# Editing a minibinder against an ArsR-type protein

The target is an HTH arsR-type domain-containing protein.

Target sequence: MNSTFRTLSEPNRLRMVELLREGPLTVGEIADRLGLSQPQTSKHLRALSAAGFVEVQAIANRRICKLRPQPLLELGAWLESFSHSWDEKLDRLGNYMQELQRK

Starting minibinder: SYQELYELVKNTYYGVLRGELSKEELREASEEAVEALKELLKVVNEEDREDVKEMIEFFENEAETVLGLVRLVKSYQ

Modelled complex:
């Protein structure tokens, strides 16, 4: 979970995942859309692939990148847990603020 | 009032988690939330101090990413 969040905290990596949710793209297409060099794009895609977000498939002389769905589902579960933890913290803080107001 | 500062923080947090803020709205709201949290830090008990510091870190460094993640996940539901 923590490594998944850290992988997507880099802005270009998040943008790449957003692009790929609409369908597969080549490395060159991703680079063009984001205004990045192909080496920069490949570096980010390797990180996304290592984290399990992206699958790279060689078709003829092209490399097609597409999203894998499973890590996105795990991210959703993480966001729910994150939200629950923060709800508890906010509830405690809010109760304390009401107590201060009454003192 | 401290209650008003708390409500500002709470509303900004839920705006992020619900994906209801633009990037521009988030930048401004996060700056305000950090200022509110710094004021609350002056008066909270020891149990809540670490939580308030974590909230400050969230709005300073993580909120934009979390907003993007929320929107990404919602697009697949």
């Amino acid at each position: 979970m923590n490594s998944t969040f850290r992988t997507l905290s880099e802005p270009n990596r998040l943008r790449m995942v957003e692009l790929l949710r609409e369908g597969p793209l080549t490395v060159g297409e991703i680079a063009d859309r984001l205004g990045l060099s192909q080496p920069q794009t490949s570096k980010h895609l390797r990180a996304l692939s290592a984290a399990g977000f992206v699958e790279v498939q060689a078709i003829a002389n092209r490399r097609i990148c597409k999203l894998r769905p499973q890590p996105l589902l795990e991210l959703g579960a993480w966001l729910e847990s994150f939200s629950h933890s923060w709800d508890e913290k906010l509830d405690r803080l809010g109760n304390y603020m009401q107590e201060l107001q009454r003192k | 009032s401290y209650q008003e500062l708390y409500e500002l923080v709470k509303n900004t947090y839920y705006g992020v988690l619900r994906g209801e803020l633009s990037k521009e709205e988030l930048r401004e709201a996060s700056e305000e939330a950090v200022e509110a949290l710094k004021e609350l830090l002056k008066v909270v008990n020891e149990e809540d101090r670490e939580d308030v510091k974590e909230m400050i870190e969230f709005f300073e460094n993580e909120a934009e990413t979390v907003l993007g993640l929320v929107r990404l996940v919602k697009s697949y539901q």

All the structures and binding effects described here are computed predictions, not measurements.

## 1. What is the net effect of Q3E, D51E and E62G on binding?

Result: A predicted net loss against the parent, meaning the best design so far, here the starting sequence.

On binder helix 1, Q3 grazes several target residues, while E3 settles against Q101. On helix 3, E51 keeps the salt bridge to target R92 but loses the aspartate's contact with K89. G62 only brushes target F5, where the glutamate had no steady partner. Glycine tends to destabilize helices, which may contribute. The edits are dropped.

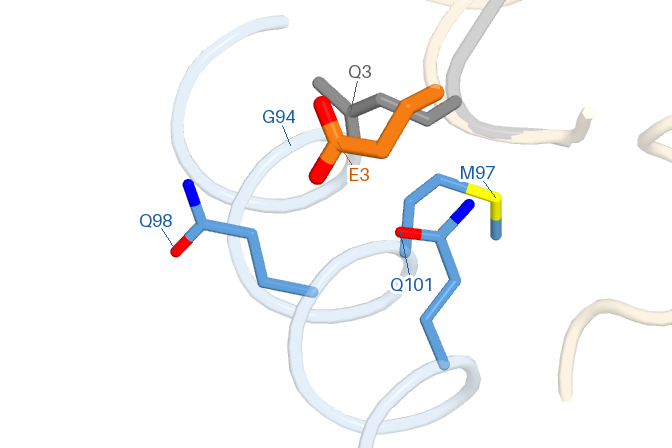
Q3E beside target G94, M97, Q98 and Q101, with the old side chain gray, the new one orange and the target's residues blue. Only one of the repeated predictions is pictured each time, with dashes for its possible hydrogen bonds; the description keeps to bonds found in a majority of the models.

## 2. Quick check on D51E, M55L and V73K: gain, loss or wash?

Result: A predicted loss, so the parent stays.

All three edits lie on helix 3. Binder M55 reaches target W86, K89, L90 and L93, but the shorter, branched leucine reaches only W86. E51 adds a contact with that tryptophan, while binder F58 loses its own. K73 meets target L75, G76 and L79 just as valine does, but brings a charge to a nonpolar patch. Either the thinner packing or that charge could be costly.

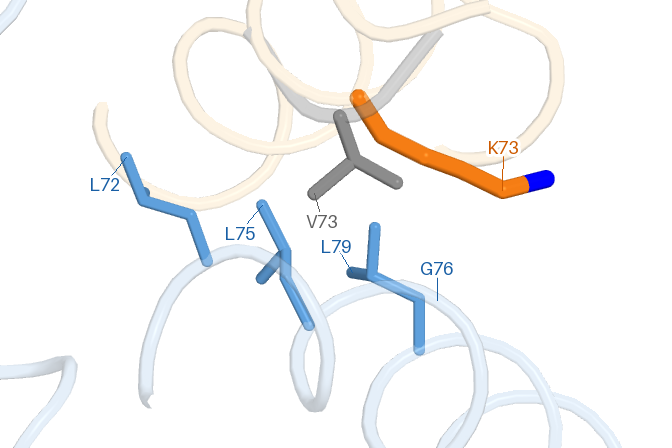
V73K with target L72, L75, G76 and L79.

## 3. Is the binder improved by D48L and L69M?

Result: It appears not; predicted binding is about the same.

Near the start of helix 3, L48 rests against target R92, L93 and Y96, which the aspartate hardly reaches, but binder V52 loses its hold on L93. Farther along, M69 keeps target L75 and exchanges L8 for F5 and L79. These trades may cancel out, and neither edit is kept.

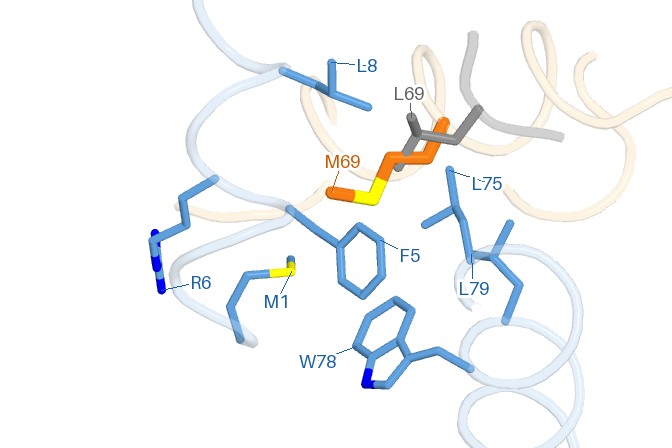
L69M among target F5, L8, L75, W78 and L79.

## 4. Do K10R, Y13L and E54Y help or hurt?

Result: Neither, by prediction, and the parent stands.

On helix 1, R10 skims target L90 as lightly as lysine does, and L13 retains the tyrosine's contacts with W86 and L90. On helix 3, Y54 gives up a salt bridge to target K89 to lie against F82 and W86. Binder D51 now pairs with that lysine, while binder F58 loses W86, so the variant seems mostly to redistribute existing jobs.

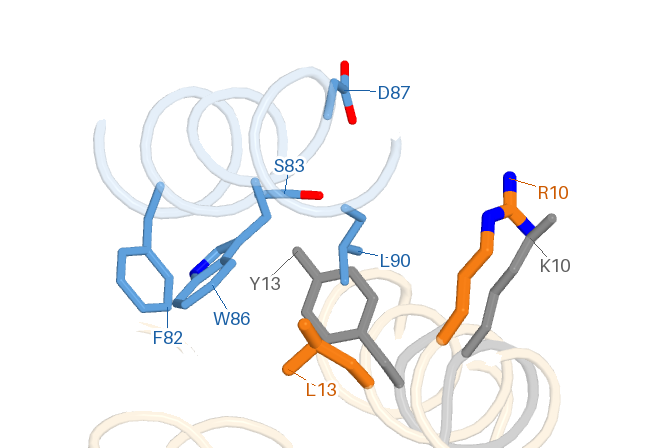
Y13L and K10R near target W86, D87 and L90.

## 5. Does the K10I, V73H variant retain, exceed or fall short of the parent's binding?

Result: It is predicted to exceed it, and becomes the new parent.

On helix 1, isoleucine packs against target L90, a nonpolar partner that lysine only grazes. On helix 3, H73 covers the same target residues as valine: L75, G76 and L79. Binder F59, L69 and L72 also gain contacts with target W86, W78 and L75, respectively. Better hydrophobic packing is a plausible explanation, though neither edit can be credited alone.

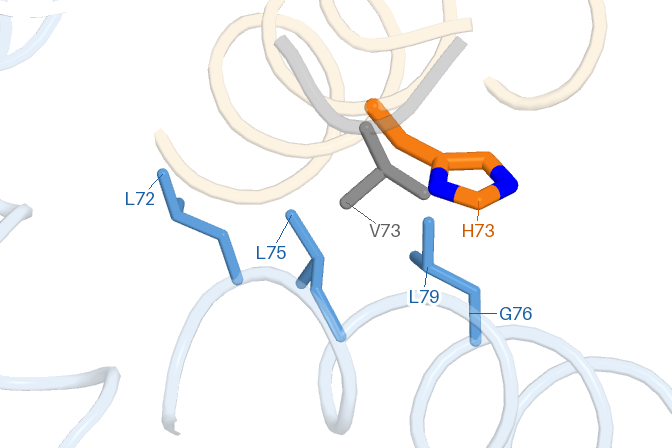
V73H with target L72, L75, G76 and L79.

## 6. What is the net effect of adding D48E, F58M and E62F to the parent?

Result: A net loss in predicted binding, so these helix 3 edits are discarded.

In the new parent, binder E62 touches target M1 and forms a salt bridge with R6. Phenylalanine cannot replace that charge and finds no steady partner. M58 keeps target W86 but loses the aromatic contact with F82. E48 makes firmer contact with target Y96, apparently too little to compensate.

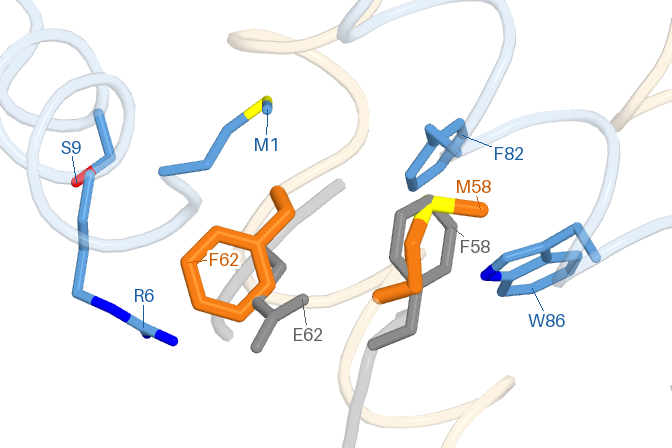
F58M and E62F with target M1, R6, F82 and W86.

## 7. F59L with E62Q: gain, loss or wash?

Result: A computed loss, and the parent is unchanged.

In the middle of helix 3, binder F59 leans on target W86, whereas the smaller leucine makes no lasting target contact. Neutral Q62 touches target F5 in place of M1 and the R6 salt bridge. Both replacements of E62 so far accompany a loss, which suggests that its charge is useful, although neither comes alone.

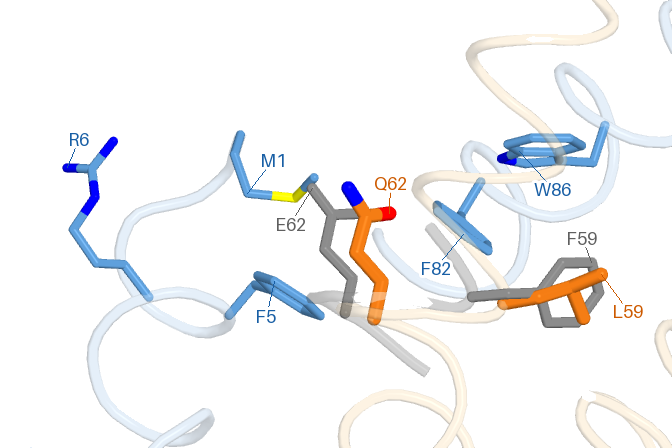
E62Q and F59L with target M1, F5, R6 and W86.

## 8. Do Y6L and V66I improve the binder?

Result: It appears not; predicted binding worsens, and both are dropped.

Y6 on binder helix 1 spans target L90, L93, G94 and M97 and hydrogen-bonds to the backbone of L90. Leucine, lacking both ring and hydroxyl, keeps only L93. On helix 3, I66 adds target M1 and W78 to the valine's contact with F82, so losing the tyrosine is the likelier cause.

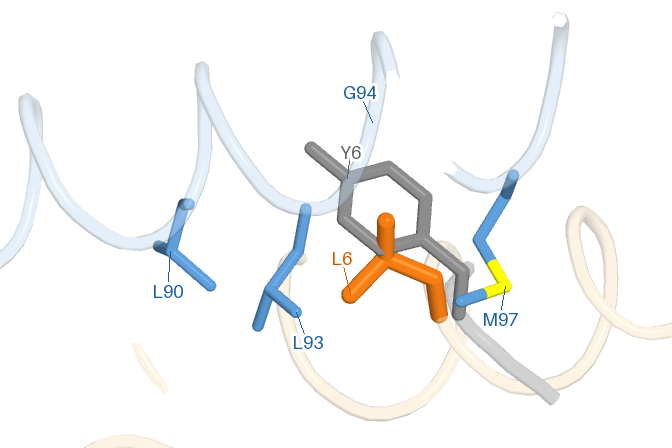
Y6L with target L90, L93, G94 and M97.

## 9. Does pairing L72D with S75D help or hurt?

Result: It hurts predicted binding badly, and the parent stays.

Near the end of helix 3, binder L72 nestles among target V17, R21, L72 and L75. Aspartate gives up that packing for a salt bridge to R21, and lands near the like-charged target E18. D75 also pairs with target R21, replacing the serine's hydrogen bonds. The salt bridges probably cannot repay the lost hydrophobic contact and added repulsion.

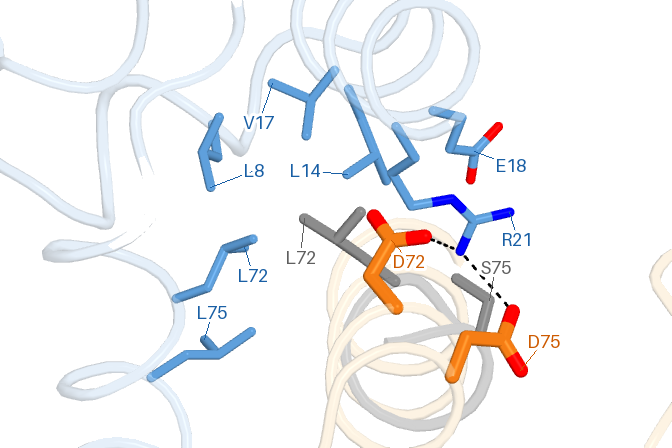
L72D and S75D among target V17, E18, R21, L72 and L75.

## 10. What is the net effect on binding of D51E, V52D and L69F?

Result: A large predicted loss, and the variant is rejected.

It cannot be placed on the target with confidence, so only the parent's helix 3 contacts offer clues. Binder V52 touches target L93, a nonpolar neighbor ill suited to aspartate. Binder L69 fits among target F5, L8, L75 and W78, where phenylalanine might be crowded. D51E preserves the charge that pairs with target R92, but also appears in two earlier losing variants. The cause remains uncertain.

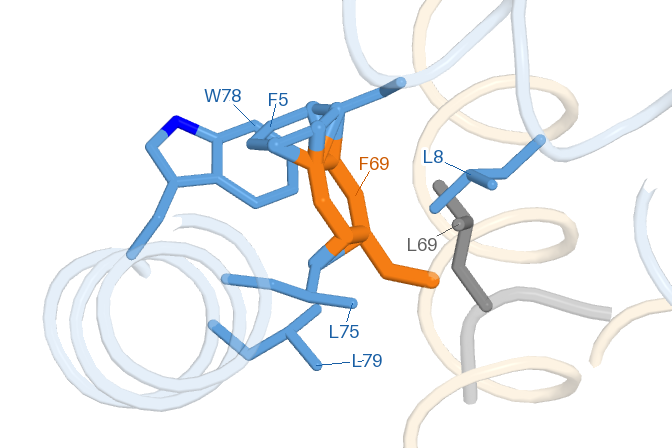
L69F with target F5, L8, L75, W78 and L79.

## 11. Quick check on F59W, H73T and Y76L: gain, loss or wash?

Result: A modelled loss, so none of these helix 3 edits carries forward.

Binder W59 loses the contact with target W86, as leucine does in variant 7, hinting that phenylalanine's particular shape suits the site. The smaller T73 keeps target L75 and L79 but no longer reaches G76. L76 preserves the tyrosine's contacts with target R21 and L72. Nearby, binder L69 gains target L79 but loses F5 and W78.

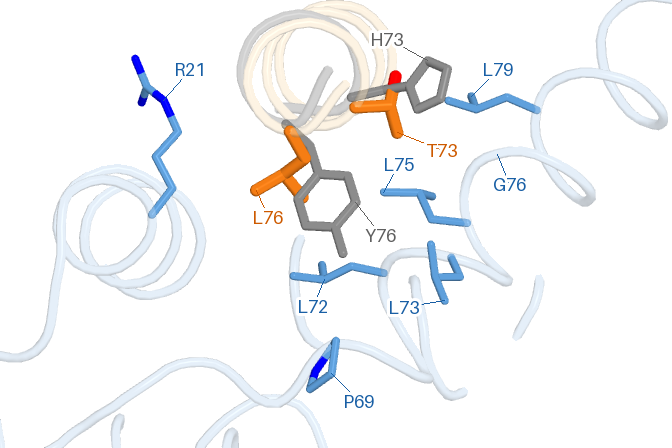
H73T and Y76L with target R21, L72, L75, G76 and L79.

## 12. Is the binder improved by L17M, D48L and Y76A?

Result: It appears so; predicted binding improves, and all three edits enter the parent.

On helix 3, L48 again lies against target R92, L93 and Y96, and binder V52 again loses L93. The other edits shed contacts: M17 on helix 1 keeps target F82 but not S83, while A76 leaves target L72 and scarcely reaches R21. Leucine suits its largely nonpolar surroundings, but D48L is also in the neutral variant 3, so the contacts do not fully explain the gain.

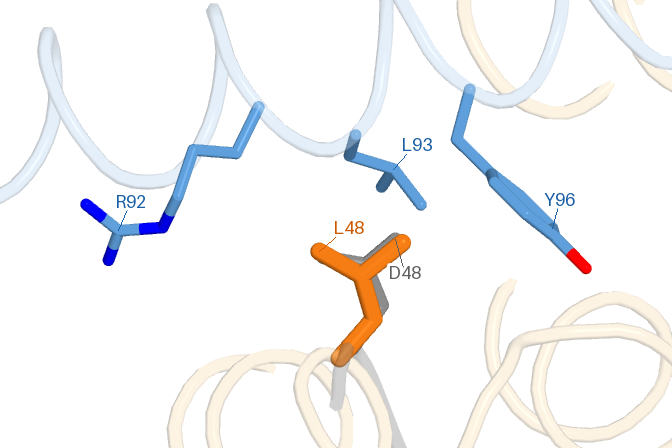
D48L with target R92, L93 and Y96.

## 13. Do Q3I, E54D and G68E help or hurt?

Result: They are predicted to hurt, and are set aside.

On helix 1, I3 firms up the glutamine's faint contacts with target M97, Q98 and Q101. On helix 3, D54 preserves the salt bridge to target K89. E68 reaches target L14 better than glycine does, but puts a negative charge beside target E18. That repulsion is the most evident suspect.

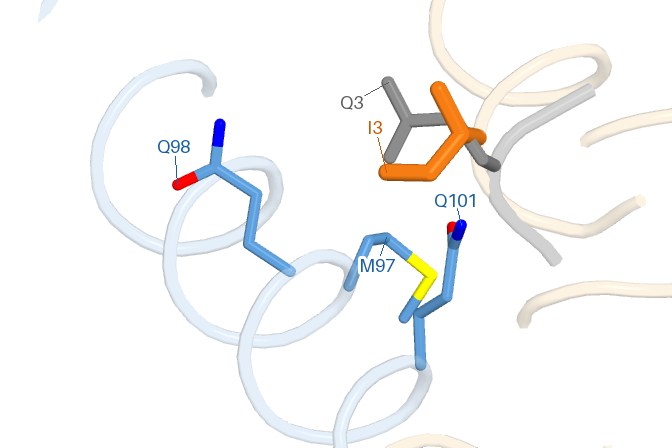
Q3I with target M97, Q98 and Q101.

## 14. Does the Q3M, S75A variant retain, exceed or fall short of the parent's binding?

Result: It is expected to retain it, and the parent is kept.

On helix 1, M3 lies against target M97 and Q98, which glutamine only skims. At the end of helix 3, A75 trades hydrogen bonds with target R21 for packing against V17 and E18. Neighboring contacts shift too: binder L72 gains target F53, while binder L69 loses L8 and W78. The changes seem to balance.

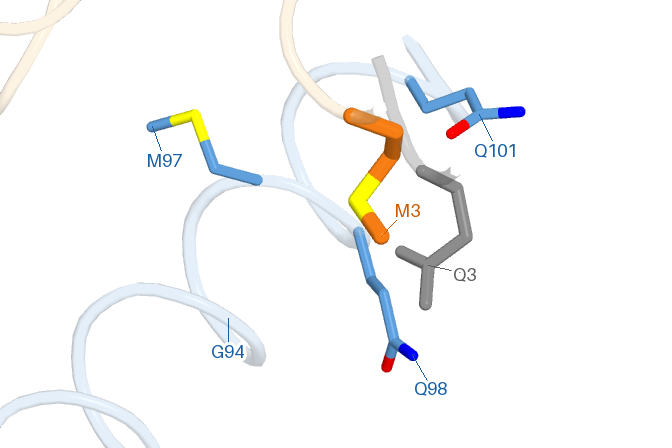
Q3M with target G94, M97, Q98 and Q101.

## 15. What is the net effect of S22T, E47G and S75A?

Result: No net effect is predicted, and the edits are not adopted.

Binder positions 22, in a loop, and 47, on helix 3, have no steady target partner before or after. A75 repeats its move from target R21 to V17 and E18. A second neutral outcome suggests that the serine's hydrogen bonds are replaceable.

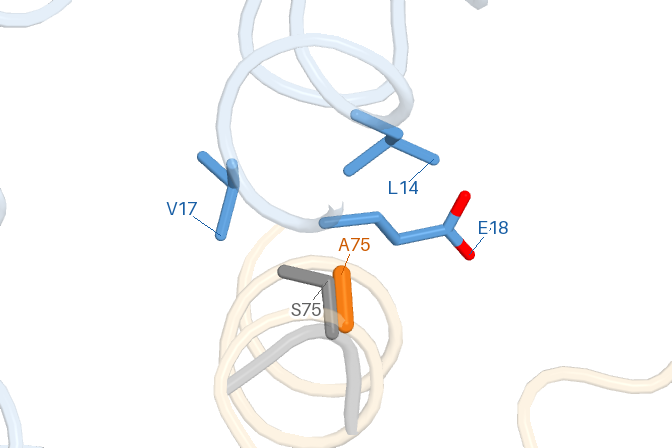
S75A near target L14, V17 and E18, with the parent overlaid on the variant's pose.

## 16. Q3I, L40F and E54D: gain, loss or wash?

Result: A predicted wash, leaving the parent in place.

On helix 2, F40 adds target L93 to the leucine's contact with M97, while binder Y6 loses M97. I3 and D54 behave as in variant 13. The two variants differ only in carrying L40F or G68E, which strengthens the case against G68E, unless F40 is masking a cost of the shared edits.

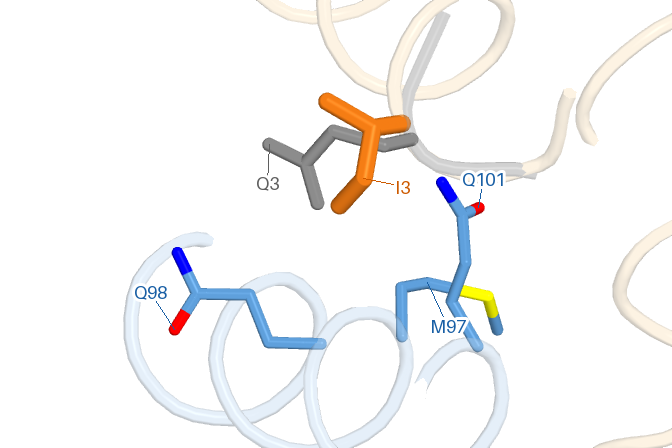
Q3I beside target M97, Q98 and Q101.

## 17. Do N45D, E54D and S75K improve the binder?

Result: It appears not; computed binding hardly changes, and the parent stays.

In the loop before helix 3, D45 keeps its contact with target Y96 and adds a backbone hydrogen bond. D54 still pairs with target K89. K75 retains the backbone hydrogen bond to target R21 and swaps the serine's other bond for a salt bridge to E18, apparently an even exchange.

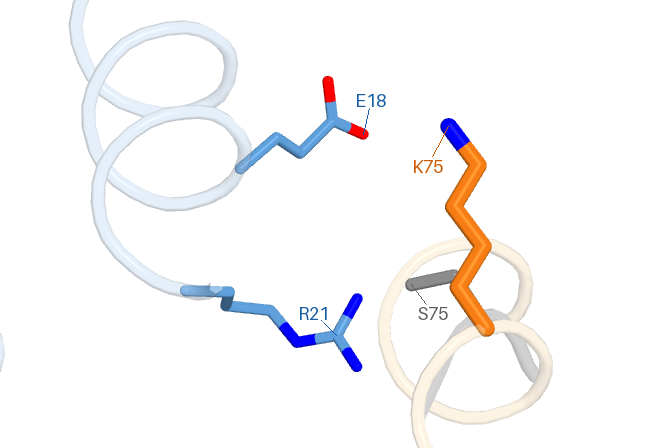
S75K with target E18 and R21.

## The best design

Variant 12 is the best overall, with better predicted binding than the start and a confidently modelled interface. It carries K10I and V73H from variant 5, plus L17M, D48L and Y76A.

Final sequence: SYQELYELVINTYYGVMRGELSKEELREASEEAVEALKELLKVVNEELREDVKEMIEFFENEAETVLGLVRLHKSAQ

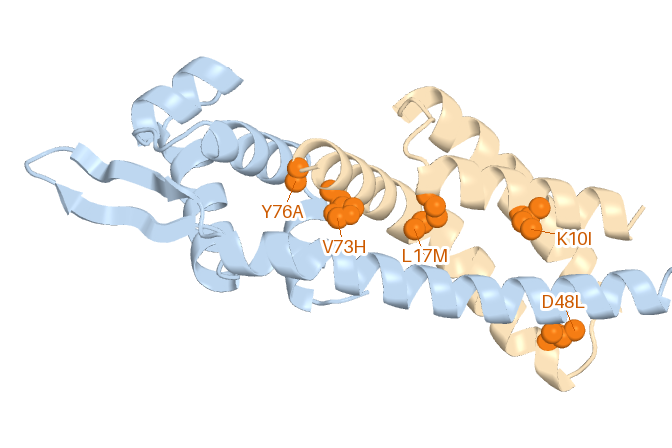
The final complex, with the target pale blue, the binder pale orange and side chains that differ from the start as orange spheres.

## What this target wants

The predictions favor broad hydrophobic coverage by binder helices 1 and 3, although the edits come in groups and each positional preference is an inference. Against the target stretch from F82 to M97, they favor a hydrogen-bonding tyrosine at binder position 6, methionine at 55, phenylalanines at 58 and 59, and nonpolar side chains at 10, 17, 48 and 52. Around target L75, they favor leucines at binder positions 69 and 72 and histidine at 73.

Among the polar contacts, the best design keeps binder D51 opposite target R92, an acid at 54 opposite K89, and glutamate at 62 near the target's N-terminus. Binder position 75 tolerates serine, alanine or lysine, 76 needs no large side chain, and extra packing at 3 brings no evident benefit.

The predictions disfavor trimming binder Y6 or M55 and placing acids near target E18. Above all, they argue against putting charge on hydrophobic contacts: both of the largest predicted losses include an aspartate in place of a nonpolar binder residue, at position 52 or 72.